# Changes to a minibinder against a sugar phosphate isomerase/epimerase

The target is a sugar phosphate isomerase/epimerase from Fictibacillus.

Target sequence: MRNDPSMLNLSYHVSQWKHDYLTAFKRLCEHGVQSVEMGSALLQNPSVIKSDLEAHNLTLSSVFEFGHFQSIHRKREILMHHRLLAHKLELLRVPMVALAPGLRYKHTTLSEMYRFVGEITNIYASYNITTAIHPHFKQCIFYEEDIKSLLENVHSPLFLLPDTFHLNLANIDCHSFFRQFSTFIKGVHIREPLHGLFSSLHTHLPKNCLLIIEEKEKASPSIATIDNNIEEVKKFIGFEA

Starting binder: MKLSKEVQKLIEENIFEAVSIGQQAGLQKPGETEDNFKEKLLKLFEKMNDEEVKDFLKKVFNPSEIEEEELDKYYDEL

Backbone model:
Amino acid sequence: MRNDPSMLNLSYHVSQWKHDYLTAFKRLCEHGVQSVEMGSALLQNPSVIKSDLEAHNLTLSSVFEFGHFQSIHRKREILMHHRLLAHKLELLRVPMVALAPGLRYKHTTLSEMYRFVGEITNIYASYNITTAIHPHFKQCIFYEEDIKSLLENVHSPLFLLPDTFHLNLANIDCHSFFRQFSTFIKGVHIREPLHGLFSSLHTHLPKNCLLIIEEKEKASPSIATIDNNIEEVKKFIGFEA
Amino acid sequence: MKLSKEVQKLIEENIFEAVSIGQQAGLQKPGETEDNFKEKLLKLFEKMNDEEVKDFLKKVFNPSEIEEEELDKYYDEL
């Protein structure tokens, strides 16, 4: 009996393909990839996206969205937006939303921000959607202490979707981070360098954690980039088409 | 009001980063495409003089040095 169970949660972030995501879907399907992450801005017509995913044997496993946690004065507008997005994600059967926190300004009232994050998380939870916070350079959740404080002070079920590039920018060792926060991590954005990363992913993270390839370049999307990224990952996880 | 060559070059060199930070600041409307947001930023710069563009870019690149209101004021203009 042969199964490839523990590393089949490979996914690809396709927002760079905003003008031609169908080409990306086709090429990912040819590689045997079964999952994508899309930015919320690509979900203008949910019925079309659903049909396109089905045609390529893809699931939409994660949607990336801006959380704007620092913008307390726009709280009502932002909450309404998340309610509308959550309904859209339910229609598309998306199990997880990855939220970019929002900019780190000179002052932020942390207690109000944490309450706001809890309200956002509860919106998605009411649709059975997991909320995963994506720590990011220049944002209000970026350093390890930001992450610890967030998890300690938000009482709704909250998870993490770290990006290896941004963890490095925060001077966080990815290996110790994966070990320490393993029960909170629902997905990982994978960027260069990949060397050594996969043994840590295998050792510390849940078997069903999403491994999401994100393109590191600003240049226009290319099939060669998809091919190279997939082949590089395949070397390390034993993924077969 | 015509921007100097210096500031035009500054915009060209920094437009992608300015779009990225503007998105993180919440200046892009919910559901708006990145291309449309970029075009709105460029049109905003066309209404500015050299000093206003430099000030905007300084704020965008140093958000930890400013209060949210200093960028948020552009939300309704975009």

All structures and binding effects here, however plausible, are computed rather than measured.

## Candidate 1: methionine in place of Ile66

The binder's loop residue Ile66 rests against target Tyr105 and pairs backbones with Lys106. Predicted binding for the methionine variant is far weaker than for the starting design, which stays. No reliable pose emerges, so a need for isoleucine's branched shape is only a guess.

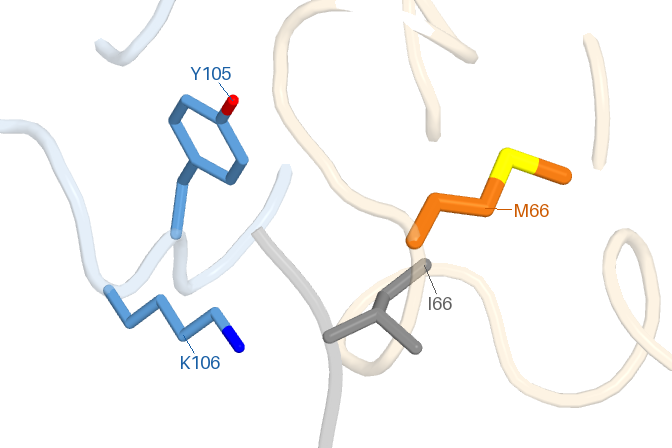
Methionine (orange) in place of Ile66 (gray), with target Tyr105 and Lys106 (blue). In every panel, a dashed line is a polar contact in that particular model; a bond that most other predictions lack is treated as absent in the text.

## Candidate 2: histidine in place of Gln23, aspartate in place of Glu32

Consider changing Gln23, which meets target Phe66 from the first helix, and Glu32, a loop residue without steady contact. Predicted affinity is lowered. His23 still meets Phe66 and Asp32 stays free, but binder Asp72 loses its salt bridge to target Arg74. Either change could be responsible, and neither is kept.

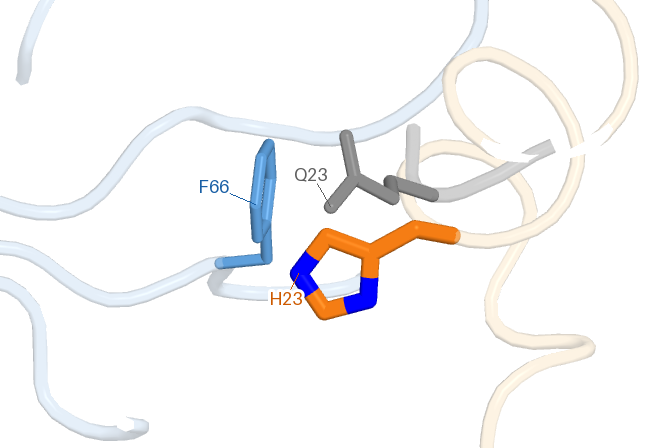
Histidine in place of Gln23, with target Phe66.

## Candidate 3: tryptophan in place of Glu34, methionine in place of Pro63

Glu34, in the second helix, forms a salt bridge with target Lys18; loop residue Pro63 touches target Leu103 and Tyr105. When the changes are modeled, the complex is greatly destabilized. The pose shifts, with Trp34 reaching target Gln44 and Met63 meeting target Phe66 and Leu103. Binder Ile21 and Gln24 lose their packing against Leu103, a plausible cost.

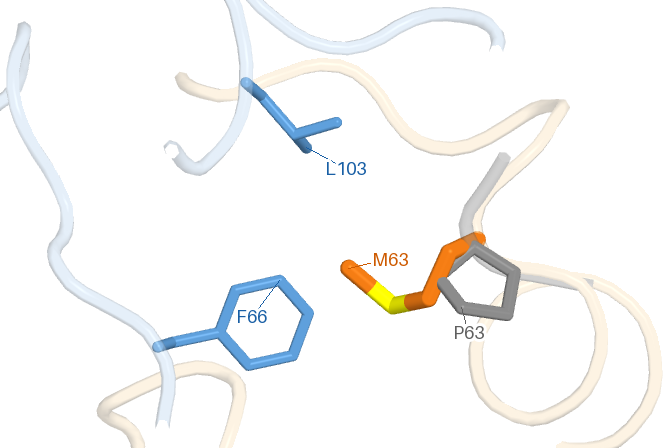
Methionine in place of Pro63, with target Phe66 and Leu103 and the old binder overlaid on the new pose.

## Candidate 4: tyrosine in place of Pro30, glutamate in place of Asp72

Loop residue Pro30 touches target His81. Asp72, in the fourth helix, hydrogen-bonds to target His73 and pairs with Arg74. This variant's predicted binding is stronger, making it the best design so far. Tyr30 lies against target Glu77 and His81 and hydrogen-bonds to His68, as does binder Gln23's backbone. Glu72 keeps His73 but loses the salt bridge. The ring's broader surface may explain the gain, though neither change is isolated.

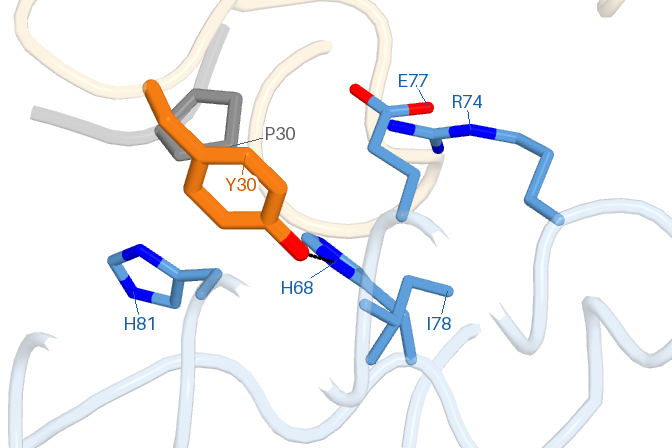
Tyrosine in place of Pro30, with target His68, Glu77 and His81.

## Candidate 5: phenylalanine in place of Tyr30

Consider removing the hydroxyl from Tyr30, which hydrogen-bonds to target His68. Predicted affinity is essentially unchanged, and tyrosine stays. Phe30 nestles among target His68, Glu77, Ile78 and His81, while binder Gln23 also loses its His68 bond. Ring packing seems to matter more than the hydroxyl.

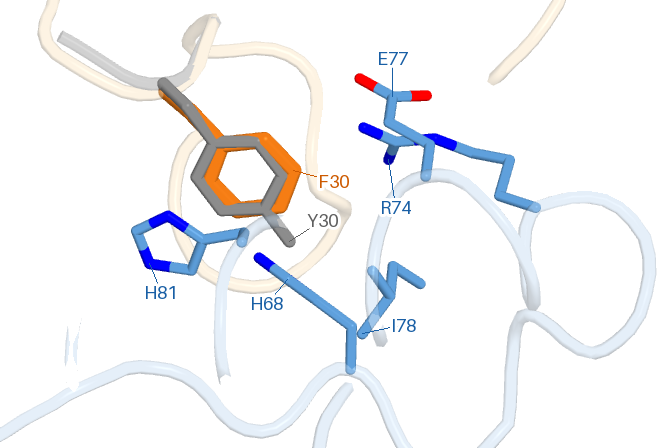
Phenylalanine in place of Tyr30, with target His68, Glu77, Ile78 and His81.

## Candidate 6: serine in place of Ile21, proline in place of Tyr30

Ile21, in the first helix, covers target Leu103; Tyr30 spans target His68, Glu77 and His81. When this pair is modeled, the complex is strongly destabilized. Ser21 only grazes Leu103, Pro30 retains just His81, and hydrogen bonds to target His68 and His73 disappear. Both smaller residues probably bury less surface.

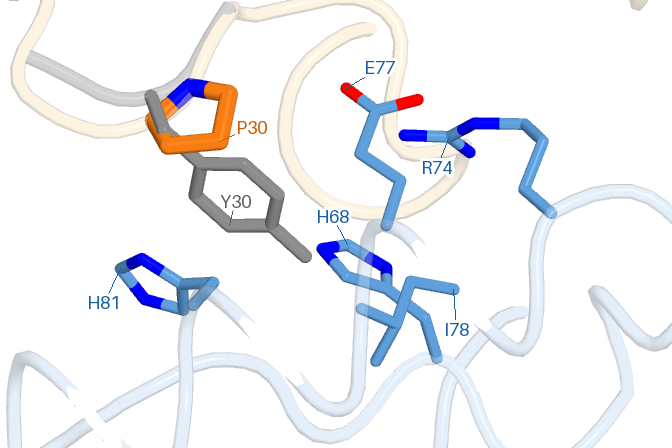
Proline in place of Tyr30, with target His68, Glu77 and His81.

## Candidate 7: methionine in place of Gln23, leucine in place of Glu68

Gln23 contacts target Phe66 and His68. Glu68, in the fourth helix, hydrogen-bonds to target Ser71 and lies against His73 and Tyr105. Computed binding is far weaker than for the best design so far. There is no dependable pose to explain this, although leucine's side chain cannot supply the Ser71 bond.

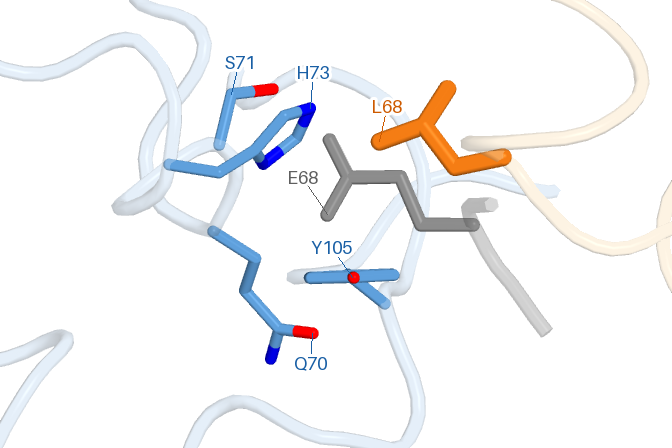
Leucine in place of Glu68, with target Ser71, His73 and Tyr105.

## Candidate 8: asparagine in place of Asp35, lysine in place of Glu67

Consider changing two acidic residues: Asp35, in the second helix, pairs with target Lys18 and hydrogen-bonds to His19, while loop residue Glu67 touches target Lys106 and hydrogen-bonds to His107. Expected affinity is sharply lowered. Asn35 holds no steady contact, and Lys67 merely leans on His107. Losing negative charge beside the target's lysines likely hurts.

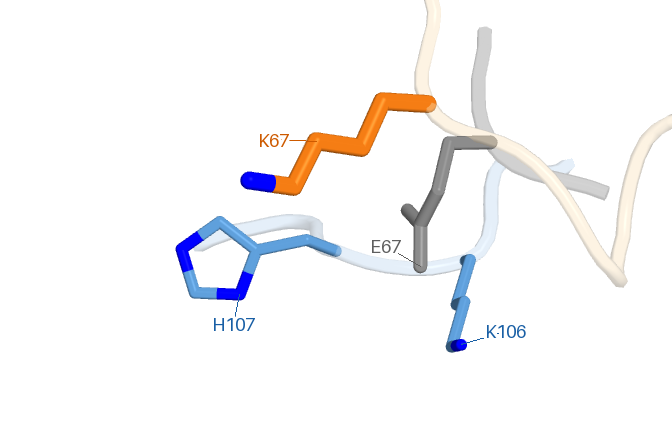
Lysine in place of Glu67, with target Lys106 and His107.

## Candidate 9: asparagine in place of Gln23, arginine in place of Tyr30

Both old residues bond to target His68; Gln23 also meets target Phe66, and Tyr30 meets target Glu77 and His81. When the changes are modeled, the complex is destabilized. Asn23 keeps only Phe66, and Arg30 scarcely reaches His81. A flexible, charged chain may be a poor substitute for the ring, though Asn23 could contribute.

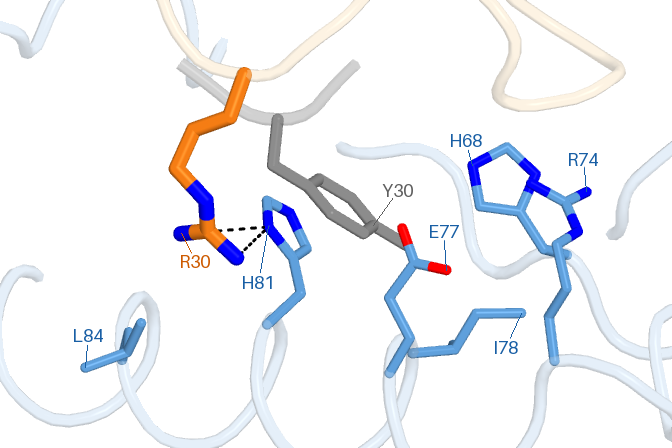
Arginine in place of Tyr30, with target His68, Glu77 and His81.

## Candidate 10: isoleucine in place of Phe16, tyrosine in place of Ser64

Phe16, in the first helix, brushes target Lys218; loop residue Ser64 pairs backbones with target Arg104. Predicted binding for this variant is much weaker. Ile16 settles against Lys218 and Tyr64 against Arg104, but that backbone pairing goes, as do hydrogen bonds to target His68. Tyrosine's bulk may displace the loop.

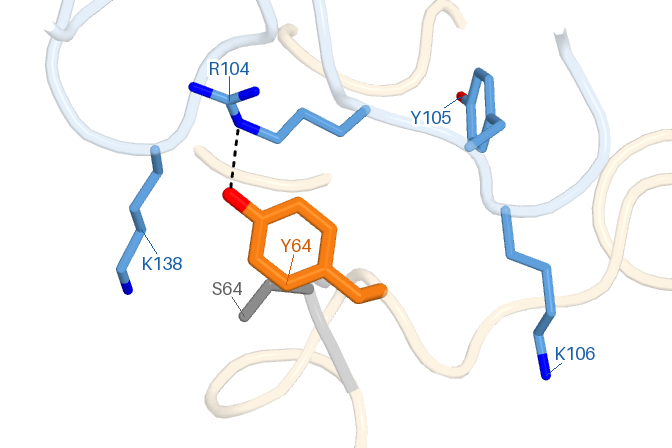
Tyrosine in place of Ser64, with target Arg104, Tyr105 and Lys106.

## Candidate 11: methionine in place of Gln24, arginine in place of Tyr75

Consider changing Gln24, which touches target Phe66 and Leu103 and hydrogen-bonds to Gln139 from the first helix, and Tyr75, which touches target Arg74 and hydrogen-bonds to Glu77 from the fourth. Predicted affinity is raised, and both changes carry forward. Met24 lies against Leu103 and Gln139 and pairs backbones with Leu103. Arg75 sits against Arg74 despite their like charges. Methionine may suit the nonpolar patch, but the contributions cannot be separated.

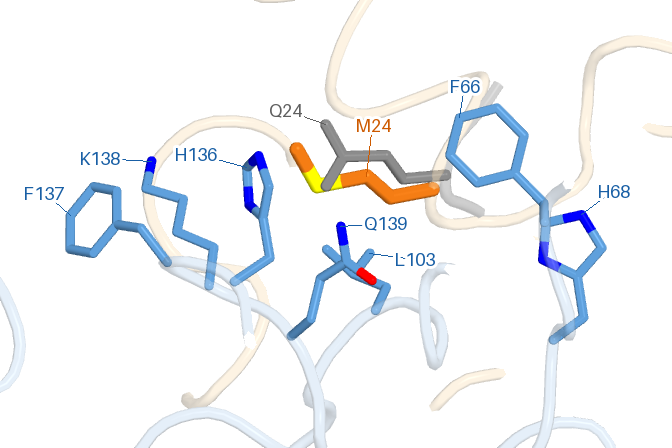
Methionine in place of Gln24, with target Phe66, Leu103 and Gln139.

## Candidate 12: aspartate in place of Pro63

Pro63 rests on target Leu103. When aspartate is modeled, the complex is destabilized. Asp63 finds no lasting partner, and binder Ile21, Ser64 and Ile66 lose contacts along target Leu103 to Tyr105. Proline probably supplies both a nonpolar surface and a useful loop shape.

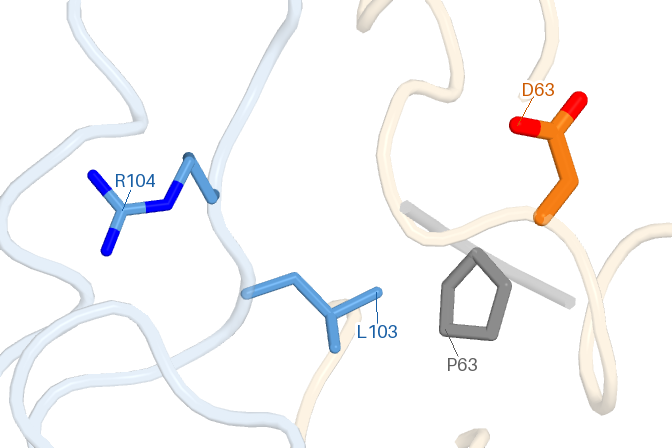
Aspartate in place of Pro63, with target Leu103 and Arg104.

## Candidate 13: leucine in place of Gly22

Gly22, in the first helix, has no steady target contact. Predicted binding for the leucine variant is stronger, and it becomes the best design so far. Leu22 also stays clear of the target, so the effect looks indirect, perhaps through a steadier helix. Binder Met24, Ala25 and Tyr30 gain contacts with target Phe66, Gln70 and Glu77 respectively, while Tyr30 leaves target Glu65 and His68.

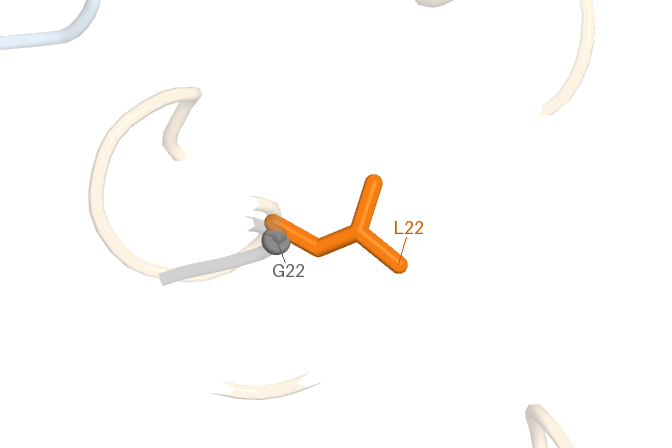
Leucine in place of Gly22, with no target residue near enough to draw.

## Candidate 14: tyrosine in place of Phe16

Consider adding a hydroxyl to Phe16, which now lacks a steady target partner. Predicted affinity is about the same, so phenylalanine stays. Tyr16 finds no partner either, which probably explains the indifference.

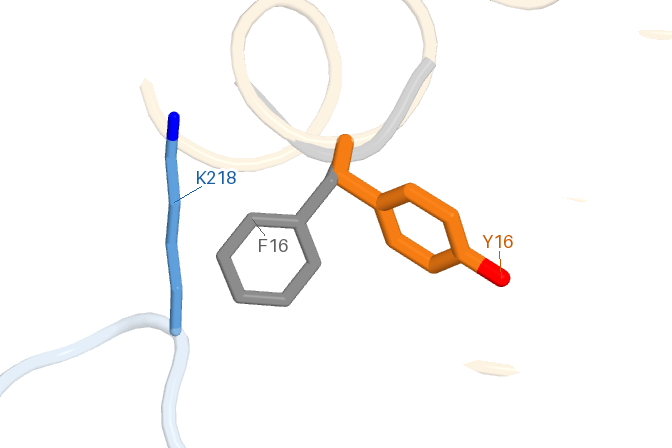
Tyrosine in place of Phe16, with target Lys218.

## Candidate 15: tryptophan in place of Tyr30, lysine in place of Glu34

Tyr30 lies against target Glu77 and His81, and Glu34 now only skims target Lys18. When the pair is modeled, the complex is about as stable, and neither change is kept. Trp30 touches target Glu65, His68, Ile78 and His81 and hydrogen-bonds to Glu77; Lys34 is unengaged. The site seems to accept various rings, though opposing effects could cancel.

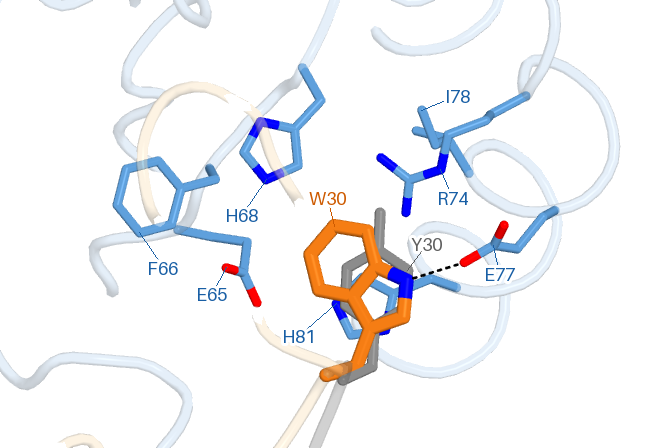
Tryptophan in place of Tyr30, with target His68, Glu77, Ile78 and His81.

## Candidate 16: glutamine in place of Gly26, valine in place of Pro63

Loop residue Gly26 bonds through its backbone to target His68, and Pro63 touches target Leu103. Computed binding for this variant is far weaker. Gln26 trades that bond for packing against target His68 and Ile78. Val63 keeps Leu103, but binder Ile21 leaves target Leu103 and Lys138. Either loop may depend on the backbone geometry of its original residue.

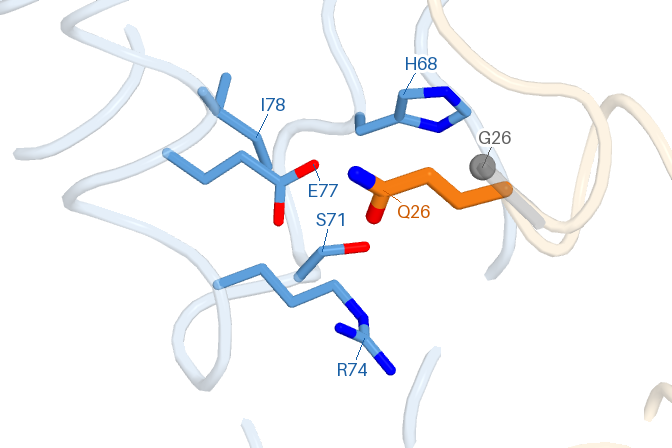
Glutamine in place of Gly26, with target His68 and Ile78.

## The resulting design and what the target favors

Candidate 13 is the overall best, with predicted binding far stronger than at the start. It carries Leu22, Met24, Tyr30, Glu72 and Arg75.

Final binder: MKLSKEVQKLIEENIFEAVSILQMAGLQKYGETEDNFKEKLLKLFEKMNDEEVKDFLKKVFNPSEIEEEELEKYRDEL

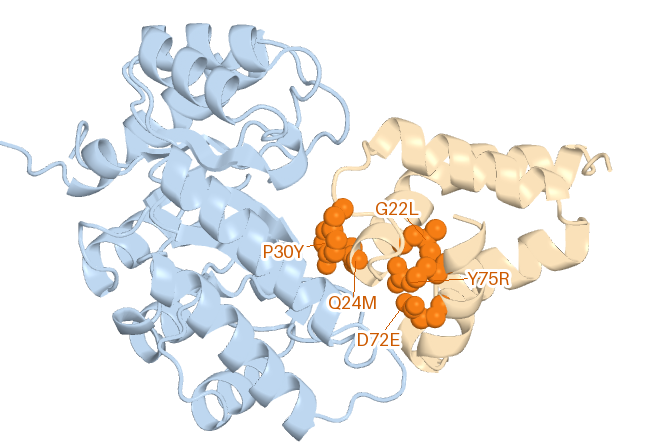
The final complex, with the target pale blue, the binder pale orange and changed side chains as orange spheres.

The predictions favor nonpolar cover for target Leu103 from binder Ile21, Met24, Ala25 and Pro63, and an aromatic ring at binder position 30 beside target Glu77 and His81. Leucine is preferred to glycine at position 22, apparently as helix support.

They also favor keeping binder Ser64 and Ile66, whose backbones pair with target Arg104 and Lys106, and acidic Glu67 and Glu68, which hydrogen-bond to target His107 and Ser71.

The clearest things to avoid in the binder are methionine at 66 and aspartate at 63. Changes made only in pairs argue more tentatively against shrinking Ile21, replacing Gln23, enlarging Gly26 or Ser64, and removing negative charge at 35, 67 or 68.